# Varying a nanobody against a Brevundimonas DUF4902 domain-containing protein

The target, a DUF4902 domain-containing protein from Brevundimonas: MSTSAASLARLIAGELSVLTDDSVKLAVLNGLVDPRPITLDWEYGTPGQQFEGWVVFDHEAQSDTLIVYCEHGFGPLSPWGLVFATPRQGSRSMGMDSGWFRSFMEAFWDSHAATLLAESGQAESR

The starting nanobody, numbered sequentially rather than by an antibody scheme: EVQLVESGGGLVQPGRSLTLSCAASGFISEFKAMGWYRQAPGKQRELVAAILEEVTAEIDSVRGRFTISRDNAKNSIYLQMNSLRPEDTALYYCARLGALLFGEDSVDYWGQGTQVTVSS

The predicted pose of the binder on its target:
């Protein structure tokens, strides 16, 4: 596979390298996992069509959140998917129950994981 | 299969320095986030510092005092600990990040840890 754990790590690290907030970096790094396969349902093609993606961020226990990488479906310009860790009605759709983004950090900032980080910082900073 | 061995801990006076080392016996991929955790008596284990590729981060209470680094040639991760304080007293562990998030047994596991004690 041309997409590898090394290539995904380099993409994510490149995005983190421009951040100055270590609490954000740590929250992301603490949720990263070895990429593992996940099957995603593609509702806009042939009935039952699916694509294989890679889970790279797993915040299931805390926020029911996964971030996945998949170049299929919406295409390689929006390959970062924000999906529920718990399948909805037995499936994981790339449509109504997910968001697809140009970058890992765009997906993270839209996630419940980022909301929890912001709430934790607000509770402690004042 | 990776085995991690921590070393470099000890008993030191406040204000002194220590360097913790984490030697891996197997493949440490630059592709995987690595970190240092610590557990003080009666407290939960907490992430202290992490590294992915060349990106590093440390928690606020140690930022400016602790620095994580990696030496790929030696297959090792380090934690340079300066200006040590009594509240830094803990058992320090090197680990692969993400291995503990969901109760899954990890193929990358903790070592025994290395004790750091900061006391007069």
């Amino acid at each position: 596979m041309s997409t590898s754990a090394a290539s995904l790590a380099r993409l994510i690290a490149g995005e983190l390298s421009v951040l100055t907030d270590d609490s954000v970096k740590l929250a992301v790094l603490n949720g990263l996992v070895d990429p593992r396969p996940i099957t995603l349902d593609w509702e806009y093609g042939t009935p039952g069509q699916q694509f294989e993606g890679w889970v790279v961020f797993d915040h299931e226990a805390q926020s029911d959140t996964l971030i996945v990488y998949c170049e299929h479906g919406f295409g390689p310009l929006s390959p970062w998917g924000l999906v529920f860790a718990t399948p909805r009605q037995g499936s994981r759709s790339m449509g109504m129950d997910s968001g697809w983004f140009r970058s890992f950090m765009e997906a993270f900032w839209d996630s419940h994981a980022a909301t929890l980080l912001a709430e934790s910082g607000q509770a402690e900073s004042r | 299969e990776v085995q991690l061995v921590e070393s470099g801990g000890g008993l030191v006076q406040p204000g002194r320095s220590l360097t913790l080392s984490c030697a891996a016996s197997g493949f440490i991929s630059e592709f995987k986030a690595m970190g240092w955790y610590r557990q003080a008596p009666g407290k939960q284990r907490e992430l202290v510092a992490a590294i992915l590729e060349e990106v590093t981060a440390e928690i606020d209470s140690v930022r400016g005092r602790f620095t994580i680094s990696r030496d790929n040639a030696k297959n090792s991760i380090y934690l340079q600990m300066n200006s040590l304080r009594p509240e830094d007293t803990a058992l320090y562990y090197c680990a692969r990040l993400g291995a503990l998030l969901f109760g899954e047994d990890s193929v990358d596991y903790w070592g025994q840890g290395t004790q750091v004690t900061v006391s007069s």

Every structure and every effect on binding below is a computer prediction, not a measurement.

## Trial 1

The starting nanobody is the first template, and its CDR2 residue I59 rests against target L26. What does I59L do?

Predicted binding is about the same, and the template stays. L59 only grazes target L26, which suggests that close packing here matters little.

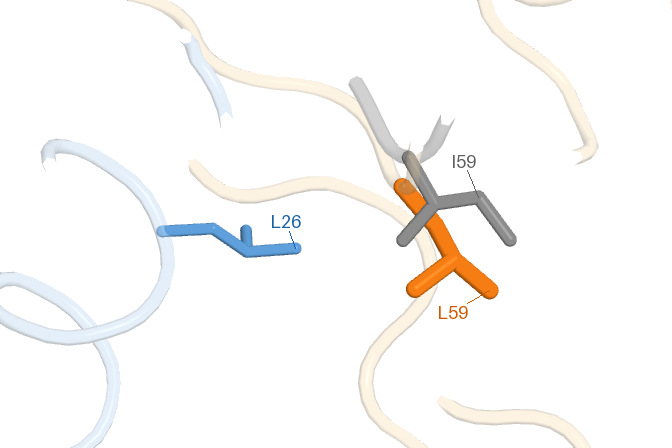
I59L beside target L26, with the old side chain gray, the new one orange and target residues blue. These views use one predicted model apiece and draw its polar contacts as dashes; only those that persist from model to model count as bonds in the text.

## Trial 2

In CDR1, binder F31 lies against the target's helical residues A5 and A9. How does the smaller side chain of F31V fare?

It comes out level in the prediction and is not kept. V31 retains the contact with target A9 but loses A5, so the aromatic ring seems dispensable in this template.

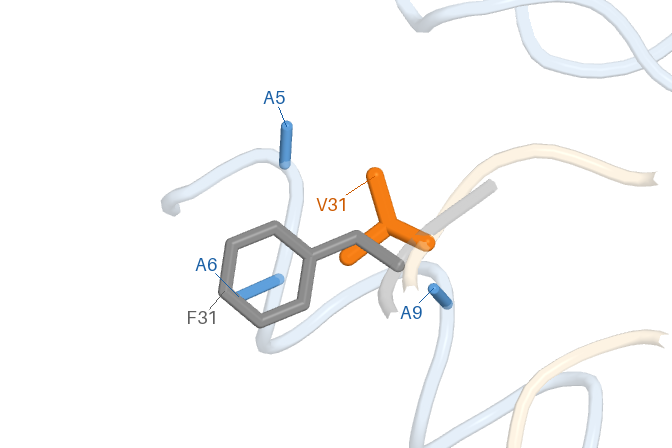
F31V with target A5, A6 and A9.

## Trial 3

Binder T56, in CDR2, only brushes target D22 and K25. What happens with T56Y?

The mutation is predicted to weaken binding, so threonine stays. Y56 brushes the same residues just as lightly, and the contacts do not explain the loss.

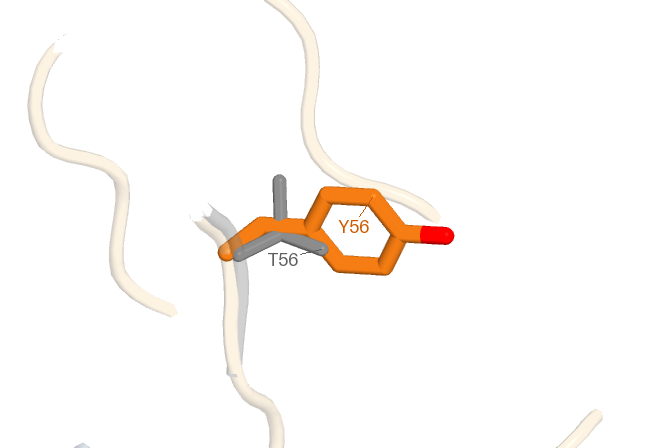
T56Y, with no target residue near enough to draw.

## Trial 4

CDR2 residue A57 sits against D22, K25 and L26 on a target helix. What follows from A57D?

The result is a large predicted loss, and the mutation is dropped. The variant cannot be placed on the target with confidence. Aspartate probably crowds a spot suited to a methyl group, while bringing negative charge close to target D22.

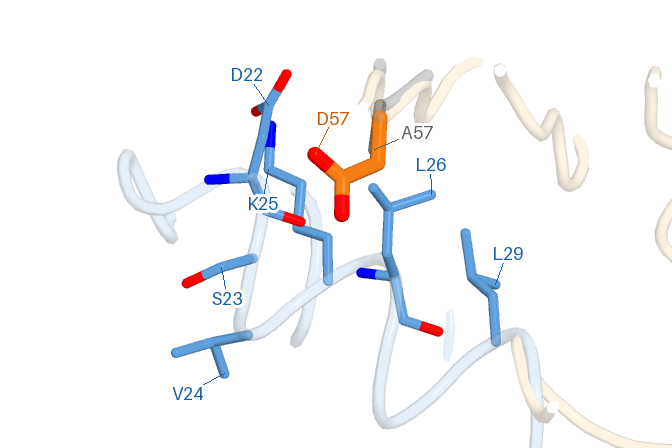
A57D laid onto the template's pose, with target D22, K25, L26 and their neighbors.

## Trial 5

In CDR2, A50 touches target L29, V55 packs against target A13, L16 and S17, and T56 skims target D22 and K25. How do A50S, V55I and T56W fare together?

They come out far behind in the prediction, and none is kept. No reliable binding arrangement emerges. A hydroxyl beside target L29, extra bulk against the helix or the large tryptophan could each be responsible, and this trial cannot separate them.

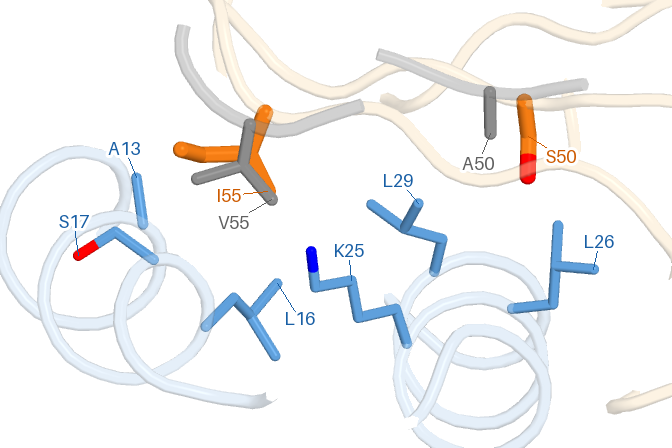
V55I and A50S with target A13, L16, S17, K25, L26 and L29.

## Trial 6

Binder T56 lightly touches target D22 and K25, as CDR3 residue G98 does target N30, L32 and V33. What is the effect of T56P with G98I?

The pair is predicted to weaken binding greatly and is set aside. The binder's placement becomes uncertain. Proline restricts the backbone, and isoleucine adds bulk where there was no side chain, so either might distort its loop.

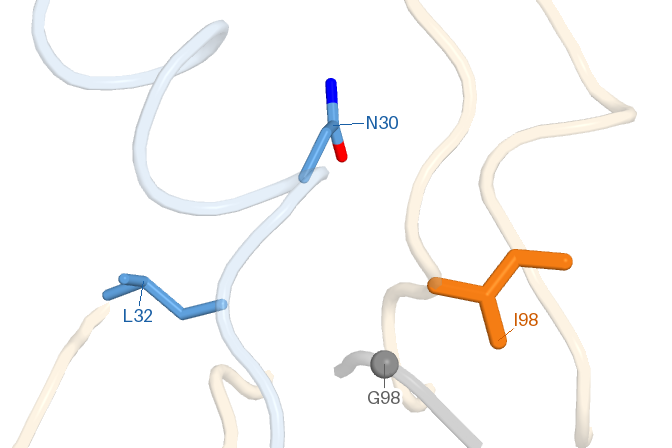
G98I with target N30 and L32.

## Trial 7

CDR2 residue E58 forms a backbone hydrogen bond to target D22, with their negative charges close together. In CDR3, R96 grazes target D34, and G98 grazes target N30, L32 and V33. What do E58Q, R96P and G98A do?

Predicted binding hardly moves, and the template stands. Q58 keeps the hydrogen bond without the like charge. P96 has no lasting contact, A98 only brushes target L32, and binder A50 loses its packing against target L29. Charge relief may be offset by these losses.

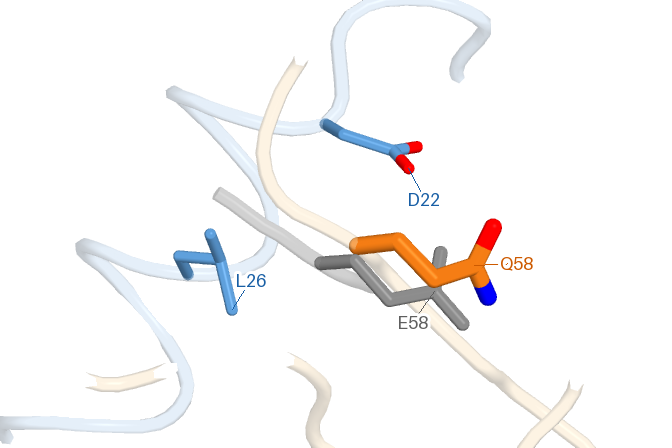
E58Q with target D22 and L26.

## Trial 8

Binder F31 contacts target A5 and A9, while E58 bonds through its backbone to the similarly charged target D22. How does F31Y with E58Y compare?

It comes out ahead in the prediction and becomes the template. Y31 packs against target A6, and Y58 preserves the backbone hydrogen bond. Removing the repulsion from target D22 is a plausible reason, but neither mutation is tested alone, and the variant carrying E58Q showed no net gain.

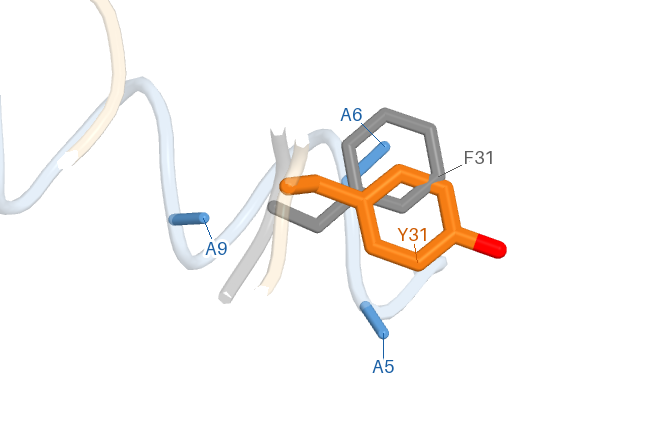
F31Y with target A5, A6 and A9.

## Trial 9

Binder Y31 now rests on target A6. In CDR3, L97 packs against target L29, and F102 barely reaches target D58. What comes of Y31F, L97A and F102Y?

There is no clear predicted change, so the template is retained. F31 settles among target L8, A9, I12, L32, V33 and P35, and Y102 meets target V33. A97 only skims target L29, N30 and L32. Broader packing at one position need not improve the interface as a whole.

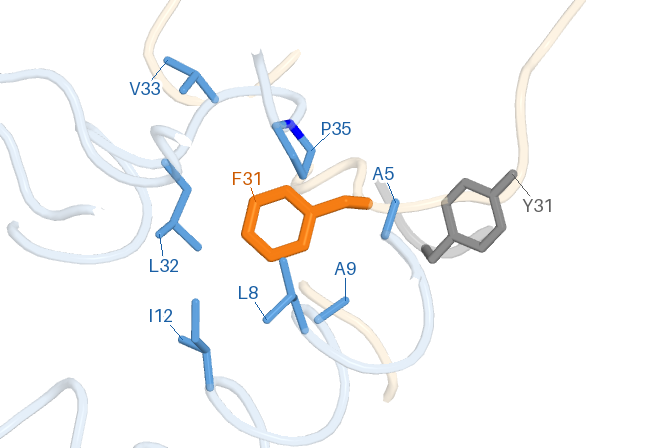
Y31F with target A5, L8, A9, I12, L32, V33 and P35.

## Trial 10

CDR2 residue L52 lies against target A13 and L29. Binder G98 shares a backbone-to-backbone hydrogen bond with target N30, and F102 grazes target D58. What do L52M, G98E and F102H bring?

The prediction is roughly a tie, and none is carried forward. M52 additionally reaches target I12 and L32. E98 bonds to the backbone of target D34 but sits near its negative charge, and H102 makes no stable contact.

Elsewhere, binder T56 gains a backbone hydrogen bond to target K25, while binder L47 and A50 lose their packing on target L26, N30 and L29. These changes may cancel.

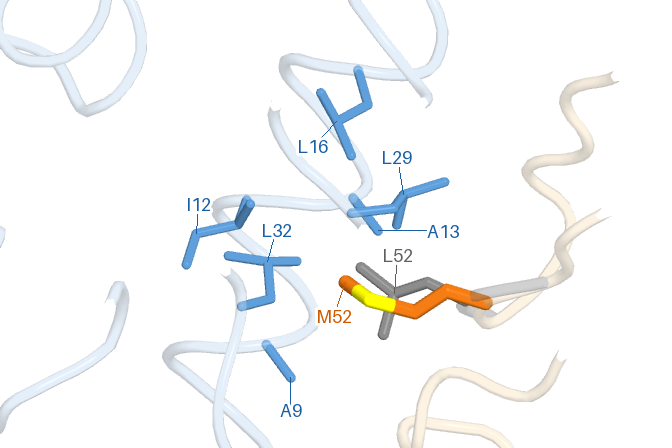
L52M with target A9, I12, A13, L16, L29 and L32.

## Trial 11

Binder L97 packs against target L29. What does L97A do on its own?

It is predicted to strengthen binding, and this variant becomes the template. A97 still reaches target L29, although framework residue L47 loses contact with target N30. The smaller side chain may let CDR3 sit more comfortably. The same mutation brought no net gain in trial 9, so its companions there apparently masked the benefit.

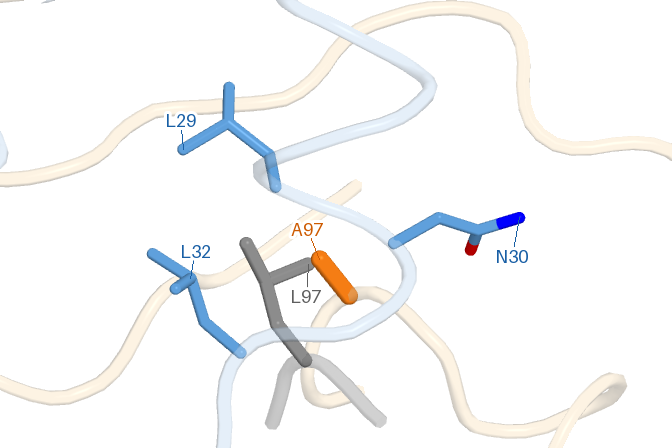
L97A with target L29, N30 and L32.

## Trial 12

In CDR1, I28 and S29 have no consistent target contact, while Y31 now touches target A5, A6 and A9. How do I28S, S29I and Y31F fare?

Together they give a predicted gain, and all enter the template. Binder S28 and I29 still make no steady contact, F31 rests on target A6 and A9, and binder R96 gains a salt bridge with target D34. An indirect adjustment of the loops may explain the gain, but no single mutation can be credited.

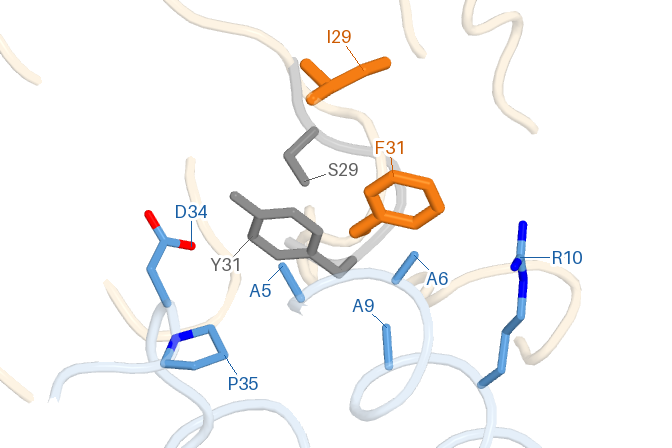
Y31F and S29I with target A5, A6, A9, R10, D34 and P35.

## Trial 13

Binder T56 still only grazes target D22 and K25. What happens when T56E adds a negative charge?

The variant and template come out about even in the prediction, so T56 remains. E56 makes the same faint contacts, and its charge probably engages neither target residue closely.

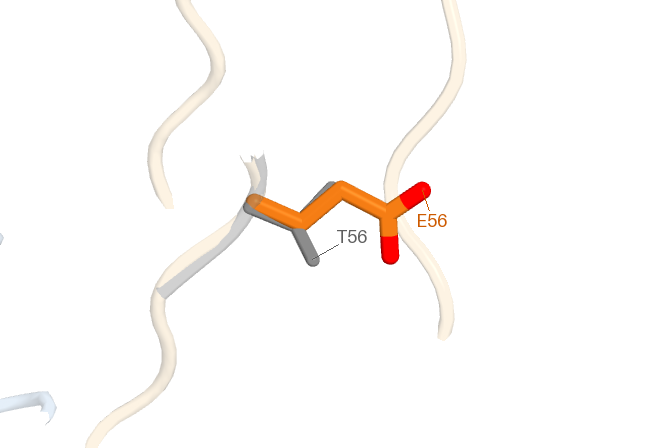
T56E, with no target residue within drawing range.

## Trial 14

CDR3 residue L101 packs against target N30 and Q62 and makes a backbone hydrogen bond to Q62. What does L101V do?

It comes out behind in the prediction, and leucine stays. V101 has no persistent target contact. Binder K32 also loses its salt bridge with target D34, and A97 its packing against target L29. Valine probably lacks the reach to hold this loop in place and offers no substitute interaction.

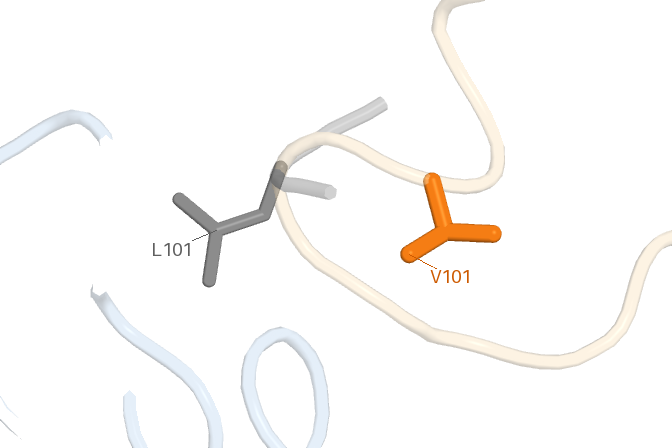
L101V, with the template laid onto the new pose and no target residue close enough to draw.

## Trial 15

CDR2 residue E53 touches target A13, and A57 sits against target D22, K25 and L26. Binder F102 now packs against target G31, V33 and D58. What results from E53D, A57G and F102R?

Binding is predicted to weaken sharply, and the template is unchanged. The variant has no dependable pose. Shortening residue 53, removing the methyl at 57 and replacing the ring at 102 could each cost packing, but their shares are unknown.

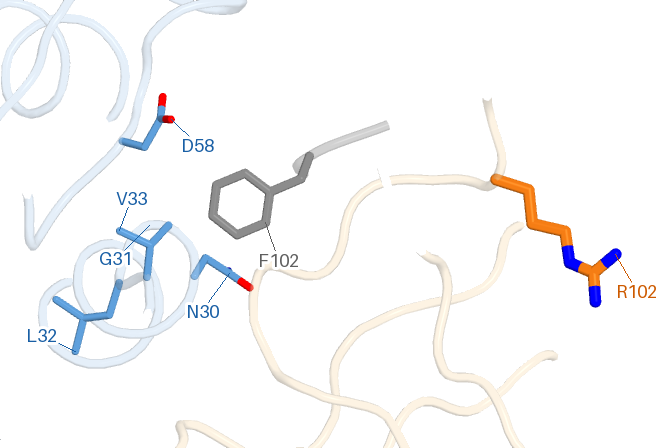
F102R laid onto the template's pose, with target N30, G31, L32, V33 and D58.

## Trial 16

Binder L101 lies against target N30 and Q62, with its backbone bonded to the latter. How does L101T compare?

Predicted binding is essentially unchanged, and the template keeps leucine. T101 retains the bond to target Q62 and adds a hydrogen bond to the backbone of target N30. Threonine resembles valine in size and shape, so its hydroxyl probably compensates for the lost packing.

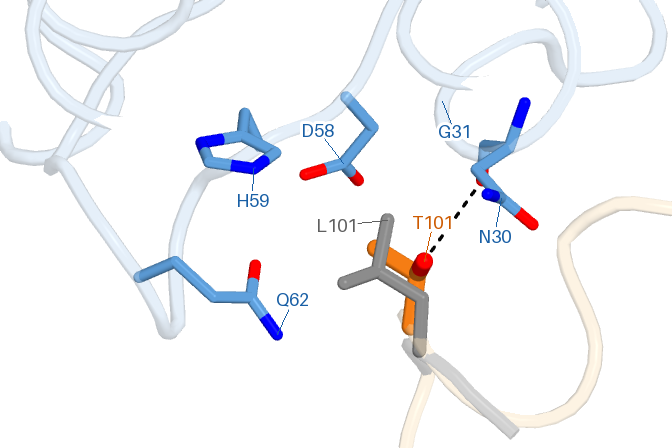
L101T with target N30, G31, D58, H59 and Q62.

## What this target wants from a binder

The best design is the template from trial 12, which differs from the start by I28S, S29I, E58Y and L97A. It comes out far ahead of the start in the prediction, with a confidently modelled interface.

Its sequence: EVQLVESGGGLVQPGRSLTLSCAASGFSIEFKAMGWYRQAPGKQRELVAAILEEVTAYIDSVRGRFTISRDNAKNSIYLQMNSLRPEDTALYYCARAGALLFGEDSVDYWGQGTQVTVSS

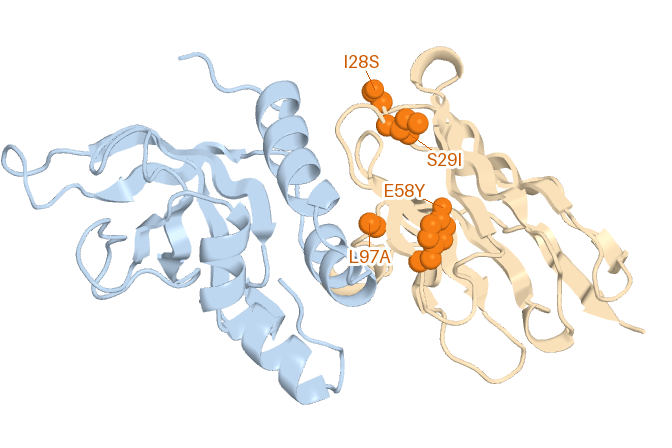
The final complex, with the target pale blue, the binder pale orange and side chains that differ from the start as orange spheres.

The predictions favor a compact, nonpolar surface against the target's helices. Binder L47 and A57 meet target L26, binder A50, L52 and A97 gather around target L29, and binder V55 covers target A13, L16 and S17. Alanine is favored at 57, and over leucine at 97. Binder position 31, beside target A6 and A9, appears more tolerant.

Around this surface, the favored design pairs positive side chains with acidic ones: binder K32 and R96 with target D34, and binder R63 with target D22. An uncharged binder residue at 58 keeps the backbone bond to D22 without repulsion. In CDR3, position 101 suits leucine or hydrogen-bonding threonine, and F102 covers target G31, V33 and D58.

The predictions disfavor aspartate at binder position 57, tyrosine at 56 and valine at 101. Combinations containing tryptophan or proline at 56, glycine at 57 or isoleucine at 98 also fare badly, although those mutations are never tested alone.